# Substitutions in a nanobody designed against a Ktedonobacter acetyltransferase

The target was a GCN5-related N-acetyltransferase from Ktedonobacter, possibly a single domain of the full protein. The site comprised the face of a helix bearing both charged and nonpolar side chains, an N-terminal strand, and nearby residues from the C-terminal part of the chain.

Target sequence: MTQNQTVFEVHTVAVEDTYVLRQSVLRPMQSLAECAYPEDHEPETLHAGCYLDGQLVGVGTIFREKREGSEAPSGWRVRGMAVSPEARGSGCGGSVLEVLLAHAEKHSPQEETFEVWCNGRVNVEGFYQRYGFQRYGDIFDVPPIGLHVVMVRHTQL

Starting nanobody (VHH, 120 residues): QVQLQESGGGLVQPGGSLRLSCAASGSISDFYAMGWYRQAPGKQREQVATILRDGFTLYADSVKGRFTISRDNAKNTVYLQMNSLKPEDTAVYYCNARDLGVKPGKPSSWGQGTQVTVSS

Modelled complex:
């Protein structure tokens, strides 16, 4: 019997598709309503999902928001990055982040720098670092979620 | 739908080099990510190297410093220069191109793969 090798597919999704993974992965002790973000419906907000064998196993969101204190002409915030435990691997979460970064580039002026940032959980800092994010500032606690640090990626000029 | 064709695979001794090419049937300038994945028998397909539209490159830890991804938009081609090859690099290498697309659920474009064999 020939076994098909699994590949993942990544594309945009509706915000409603993100709620279950946001809840189960990021905020398991909170309601689905508490997993919605105010920026979810803003005009330039993008939600992306990764599918494995037709099942949604990873999500992430990007929207316009300048980081407080940033001197960049524009800024984009990544939020709601969640990958189900069963889809562990270097490809799924990274593929979602790649879509979000492409969205920021597409909607930023070609000659203008911008930054992409997140409040990253400390335990996944390495994932963001692989994509060129760097730690800024001190670690801070966000109860009941845990320790975070601001991670910032600048345009590659 | 863009078609991708890999070439440049083959048999090489440990420590050797190969250069893979991935030729696209259309323009590659609009893909937000292009890259190389590999799959050894019985293993899952893994990311090897990716180049983003803004030029940022990233590599799997196992190939950093040995492999280099590049692209030539005028020739609609992406390259993977593989140096200091090891038996662990033996796999089928697949080119992948990703476009945001105009419709949800549209699959990314994959090549058919090229075999790289590093014999000890």
């Amino acid at each position: 019997m020939t076994q098909n090798q699994t590949v993942f597919e990544v594309h945009t999704v509706a915000v409603e598709d993100t709620y279950v993974l946001r809840q189960s992965v990021l905020r398991p002790m909170q309601s689905l309503a508490e997993c919605a973000y105010p920026e979810d419906h803003e005009p330039e907000t993008l939600h992306a999902g990764c599918y494995l064998d037709g099942q949604l196993v990873g999500v992430g969101t990007i929207f316009r928001e300048k980081r407080e204190g940033s001197e960049a002409p524009s800024g984009w915030r990544v939020r709601g990055m969640a990958v189900s435990p069963e889809a562990r691997g270097s490809g799924c979460g990274g593929s979602v982040l790649e879509v979000l970064l492409a969205h920021a580039e597409k909607h930023s002026p070609q000659e203008e720098t911008f930054e992409v940032w997140c409040n990253g959980r400390v335990n996944v800092e390495g994932f963001y670092q692989r994509y060129g994010f760097q730690r800024y500032g001190d670690i801070f606690d966000v109860p009941p979620i845990g320790l975070h640090v601001v991670m910032v990626r600048h345009t590659q000029l | 739908q863009v078609q991708l064709q890999e070439s440049g695979g083959g048999l090489v001794q440990p420590g050797g080099s190969l250069r893979l090419s991935c030729a696209a049937s259309g323009s590659i300038s609009d893909f937000y990510a292009m890259g190389w994945y590999r799959q050894a028998p019985g293993k899952q397909r893994e990311q090897v190297a990716t180049i983003l539209r803004d030029g940022f490159t990233l590599y799997a830890d196992s190939v950093k410093g040995r492999f280099t991804i590049s692209r030539d938009n005028a020739k609609n081609t992406v390259y993977l220069q593989m140096n200091s090859l090891k038996p662990e690099d033996t796999a089928v290498y697949y080119c992948n191109a990703r476009d945001l697309g105009v419709k949800p659920g549209k699959p990314s474009s994959w090549g058919q793969g090229t075999q790289v064999t590093v014999s000890s």

Residues are numbered sequentially along each chain, without an antibody numbering scheme. Structures and binding effects alike were computed with a model rather than measured. In each round, a script altered the best design so far, termed the working design.

## Round 1: R53Y

Binder R53, in CDR2, lay against target E105 and formed a salt bridge with it. R53Y versus the working design was roughly a tie in predicted binding, and arginine was retained. The tyrosine contacted target L101, A102 and E105 and hydrogen-bonded to the L101 backbone, which may have offset the lost charge pair.

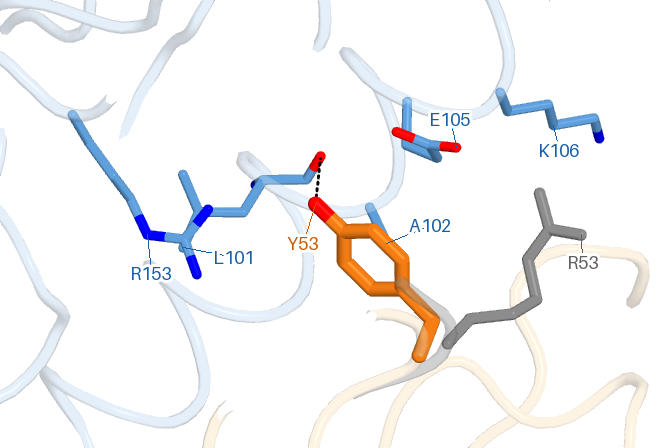
R53Y near target L101, A102 and E105, with the old side chain gray, the new one orange and target residues blue. In every panel, a dashed line is a polar contact in that particular model; the discussion ignores those that don't recur across predictions.

## Round 2: F56I

Binder F56, in CDR2, rested on target Y131, G132 and Q156. The F56I variant was predicted to bind far less strongly and was discarded. It could not be placed reliably on the target. Since isoleucine is also hydrophobic, this patch may require the broad, flat surface of a ring.

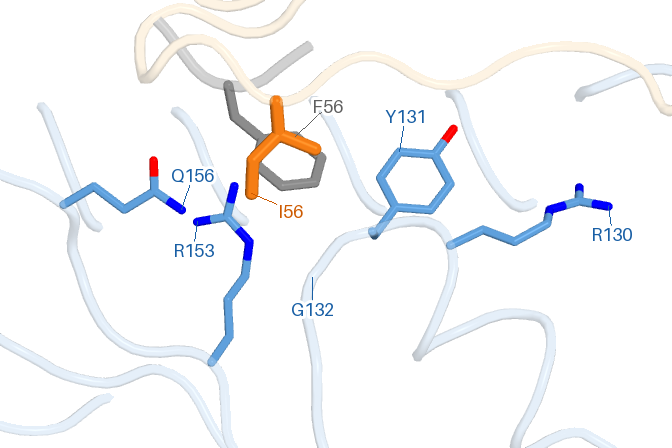
F56I with target R130, Y131, G132, R153 and Q156.

## Round 3: R53N

Asparagine replaced binder R53, the CDR2 salt-bridge partner of target E105. In the model, R53N rendered the nanobody far less potent at binding, so arginine stayed. No dependable binding geometry emerged. Uncharged tyrosine had been tolerated here, so asparagine probably lacked the reach and surface to compensate for the salt bridge.

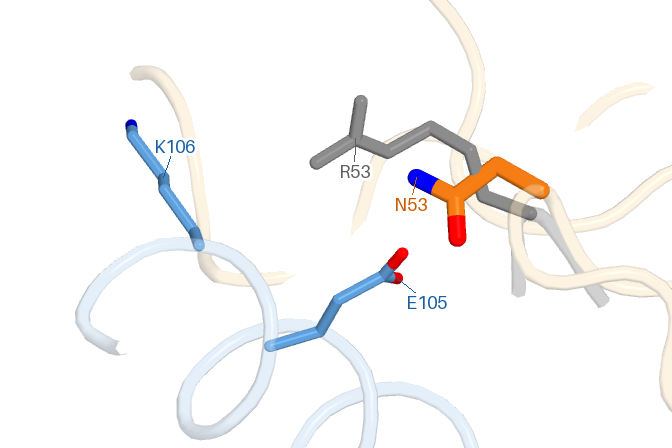
R53N laid onto the earlier design's pose, beside target E105 and K106.

## Round 4: L100Y

Binder L100, in CDR3, contacted target K106. Between L100Y and the working design, the predicted advantage in binding went to the variant, which was carried forward.

The nanobody shifted, and the tyrosine lay across target E98, V99 and A102. Binder Y32 exchanged target E98 and V99 for L101 and E105, while binder Q47 lost its hydrogen bond to target E98. The larger ring plausibly covered the helix better, although the shift may also have contributed.

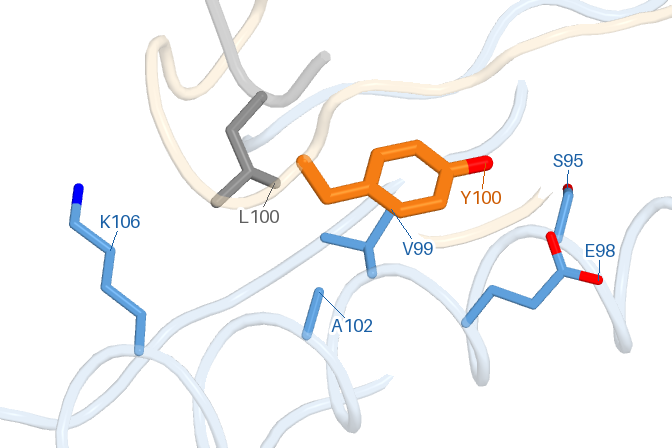
L100Y with target S95, E98, V99, A102 and K106.

## Round 5: G101R

Binder G101, in CDR3, only grazed target A102 and K106. The G101R variant was expected to bind much less strongly and was dropped. Its position on the target was uncertain. A long, positive side chain near target K106 may have introduced charge repulsion.

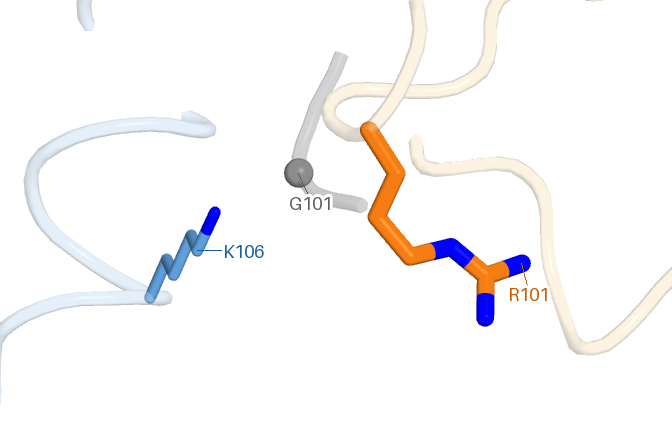
G101R laid onto the earlier design's pose, beside target K106.

## Round 6: Y32M and R98W

Binder Y32, in CDR1, contacted target L101, A102 and E105, and binder R98, in CDR3, formed a salt bridge with target E98. Together, Y32M and R98W rendered the nanobody far less potent in modelled binding, and neither was kept. The model found no convincing complex. Loss of the ring at 32 or added bulk at 98 could have been responsible, but the effects were not separable.

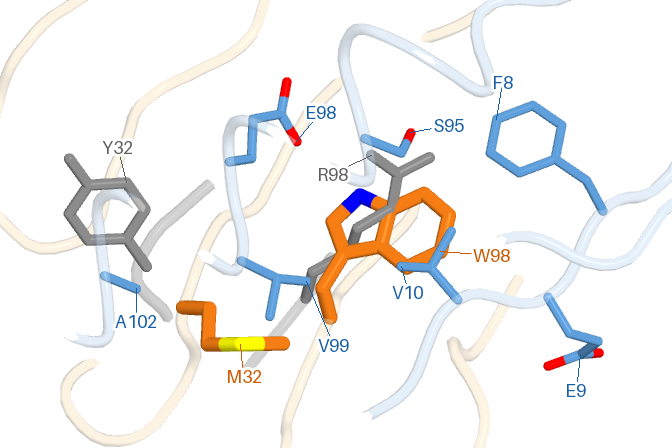
Y32M and R98W with target residues including S95, E98, V99 and A102.

## Round 7: P107K

Binder P107, in CDR3, had no persistent contact with the target. For P107K versus the working design, predicted binding heavily favored the working design, which stood. The variant had no well-defined placement. Direct contacts did not explain the loss, though the rigid proline may have maintained the shape of the loop.

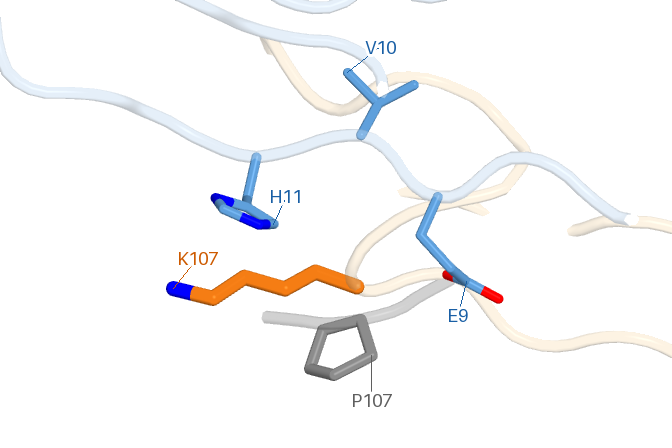
P107K laid onto the earlier design's pose, near target E9, V10 and H11.

## Round 8: L58S

Binder L58, in CDR2, leaned on target Y131. The L58S variant was predicted to bind more strongly and became the working design.

Serine still touched target Y131, and binder T50 gained a hydrogen bond to target E98. Binder Y32 moved from target L101 and E105 back to E98 and V99, while binder Y100 lost contact with E98. The smaller side chain may have let CDR2 settle more favorably against the target.

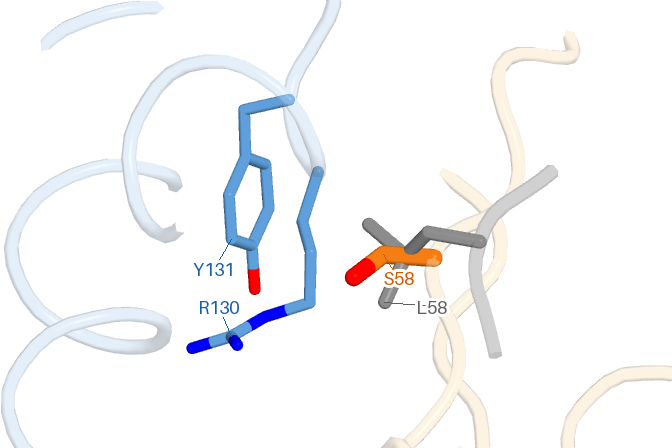
L58S with target R130 and Y131.

## Round 9: D54S and S58L

In CDR2, binder D54 formed a salt bridge with target R153, and binder S58 touched target Y131. D54S with S58L was computed to render the nanobody far less potent at binding, and the pair was rejected. No reliable complex was obtained. S58L alone would merely have restored the previous working design, so the severity of the loss suggested that the D54 salt bridge also mattered.

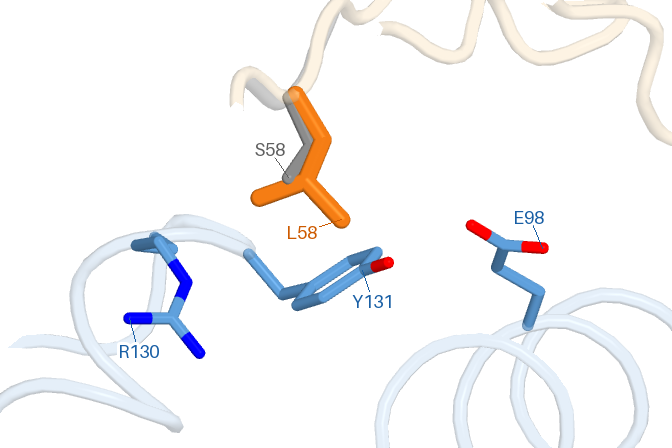
S58L laid onto the earlier design's pose, near target E98, R130 and Y131.

## Round 10: T50D

Binder T50, in CDR2, sat against target E98 and hydrogen-bonded to it. Against T50D, the working design held a large advantage in predicted binding and was retained. The variant's orientation was unresolved. Aspartate replaced a hydrogen-bond donor with a negative charge, which the glutamate probably repelled.

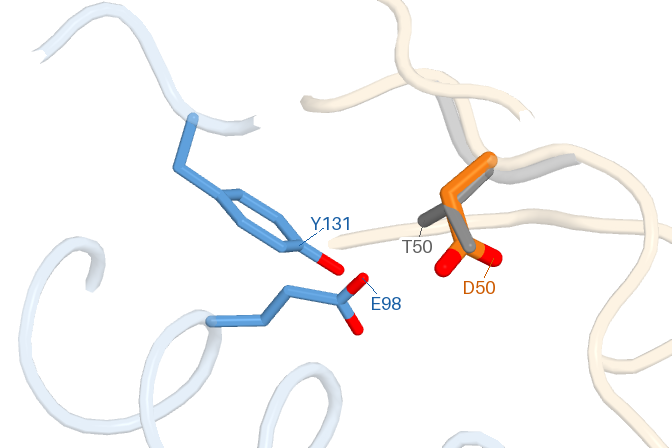
T50D laid onto the earlier design's pose, near target E98 and Y131.

## Round 11: P104N

Binder P104, in CDR3, rested against target H11. The P104N variant was predicted to bind less strongly and was set aside. Asparagine made no lasting contact, and hydrogen bonds from binder S108 and W110 to target E9 disappeared. Proline may have both supplied a nonpolar surface and held the loop along the target strand.

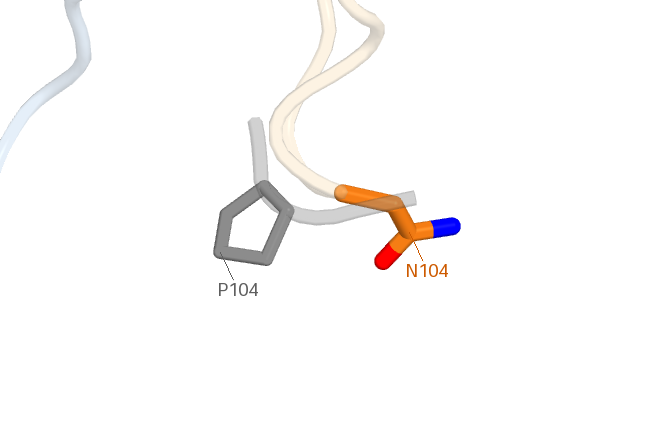
P104N with the old binder laid onto the new pose and no target residue close enough to draw.

## Round 12: L52F

Binder L52, in CDR2, contacted target E98. L52F rendered the nanobody much less potent in computed binding, so leucine remained. The model could not settle on a bound arrangement. The larger, stiffer ring may not have fitted between CDR2 and the target helix.

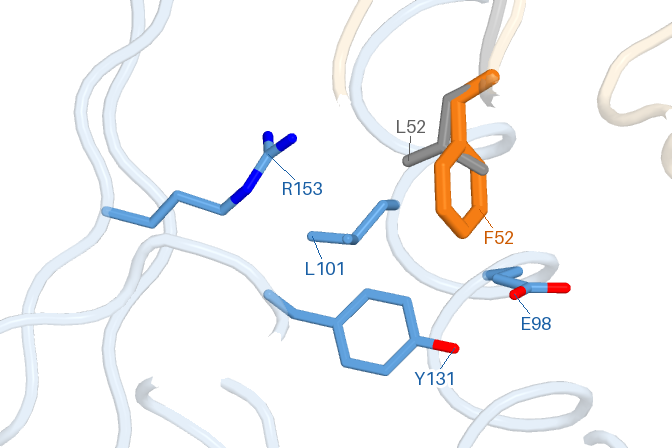
L52F laid onto the earlier design's pose, near target E98, L101, Y131 and R153.

## Round 13: R98L and G101L

In CDR3, binder R98 formed a salt bridge with target E98 and a hydrogen bond to the target S95 backbone, whereas binder G101 had no stable contact. R98L with G101L had the advantage over the working design in predicted binding, and both substitutions were carried forward.

Binder L98 nestled against target E98 and V99, and binder L101 just brushed target K106. Binder A33 gained contact with target E98 as binder T50 lost its hold on it, and binder Y32 traded target V99 for L101 and E105. Nonpolar packing against the valine and the glutamate's carbon chain may have outweighed the lost polar bonds, but neither substitution was tested alone.

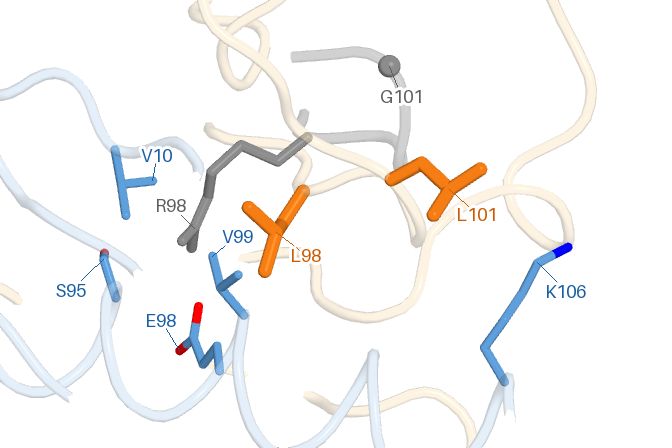
R98L and G101L with target V10, S95, E98, V99 and K106.

## Round 14: L98G

Binder L98, in CDR3, covered target E98 and V99. The L98G variant was expected to bind far less strongly and was not adopted. Glycine made no consistent contact. Binder Y100 gained contact with target V99 but lost a hydrogen bond to E105, and binder V102 disengaged from target H11 and T12. Removing the side chain probably left a gap and loosened CDR3.

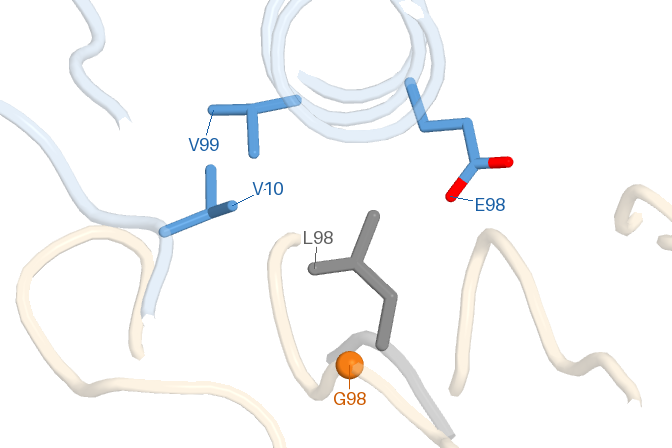
L98G with target V10, E98 and V99.

## Round 15: F56V and K103L

Binder F56, in CDR2, lay over target R130, Y131 and G132, while binder K103, in CDR3, only skimmed target H11 and T12. F56V with K103L was predicted to render the nanobody far less potent at binding, and both were discarded.

The valine reached only target Y131, and the leucine grazed target T12. Binder S58 and Y100 lost hydrogen bonds to target R130 and E105, respectively, although Y100 gained one to the target K106 backbone. At target H11, binder V102 lost contact and P107 gained it. Given the F56I result, the missing ring was the likelier cause, though K103L could have contributed.

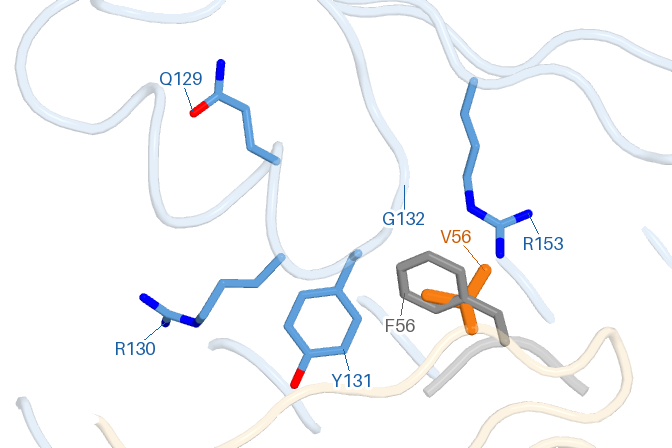
F56V with target Q129, R130, Y131, G132 and R153.

## Round 16: V102Y

Binder V102, in CDR3, touched target H11 and shared a backbone-to-backbone hydrogen bond with target T12. For V102Y versus the working design, modelled binding favored the working design, and valine was kept.

The tyrosine found no steady partner, and binder P104 and P107 lost contact with target H11 and E9, respectively. Binder Y100 moved its hydrogen bond from target E105 to H103 and gained packing against V99 and H103. The ring may have been too bulky for the loop's close approach to the strand.

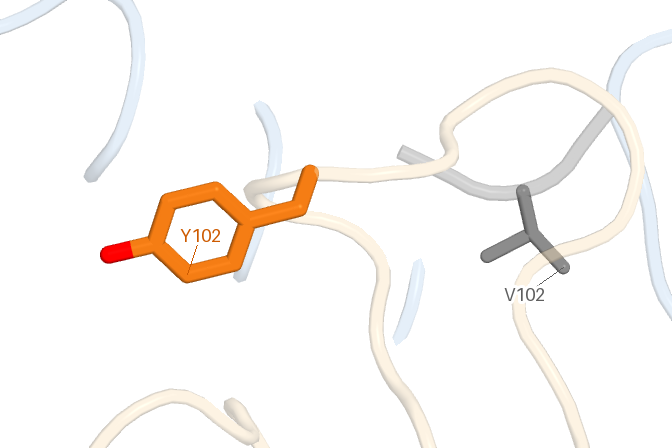
V102Y with the old binder laid onto the new pose and no target residue near enough to show.

## Round 17: Y32H

Binder Y32, in CDR1, spanned target L101, A102 and E105. The Y32H variant was predicted to bind far less strongly and was rejected.

Histidine touched target E98 and A102 and hydrogen-bonded to E105 and the E98 backbone, while binder L52 regained contact with E98. However, the hydrogen bonds from binder Y100 to target E105 and from binder V102 to target T12 were lost. The new polar bonds apparently did not compensate for the smaller ring and the disturbance to CDR3.

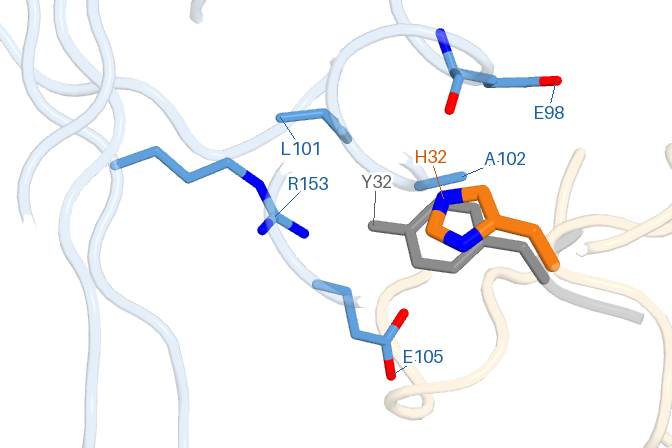
Y32H with target E98, L101, A102, E105 and R153.

## The final design: L58S, R98L, L100Y and G101L

The best design was the one obtained in round 13. Its predicted binding was far better than that of the starting nanobody, and its interface was modelled with confidence.

Final sequence: QVQLQESGGGLVQPGGSLRLSCAASGSISDFYAMGWYRQAPGKQREQVATILRDGFTSYADSVKGRFTISRDNAKNTVYLQMNSLKPEDTAVYYCNALDYLVKPGKPSSWGQGTQVTVSS

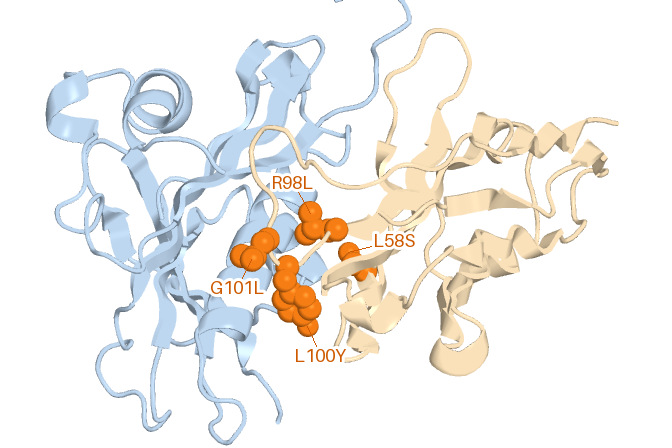
The final complex, with the target pale blue, the binder pale orange and the side chains changed by L58S, R98L, L100Y and G101L as orange spheres.

## What the predictions favored against this target

On the target helix from E98 to K106, the predictions favored broad packing: tyrosines at binder positions 32 and 100, and leucine at 98, introduced together with leucine at 101. Binder position 53 needed a long or large side chain to reach target E105, with arginine and tyrosine about equal.

Around target R130 to G132, they favored an aromatic ring at binder position 56 and serine over leucine at 58. An acidic residue at binder position 54, opposite target R153, probably helped as well.

Along the target's N-terminal strand, they favored the compact binder V102 and prolines at 104 and 107. Binder framework residues Y37, Q44, R45 and W110 also contacted the target but were not varied.

The predictions argued against trimming the packing side chains at binder positions 32, 53, 56 and 98, and against placing aromatic rings at 52 or 102. They also disfavored replacing the CDR3 prolines, even where no contact was apparent, and bringing like charges close to target E98 or K106.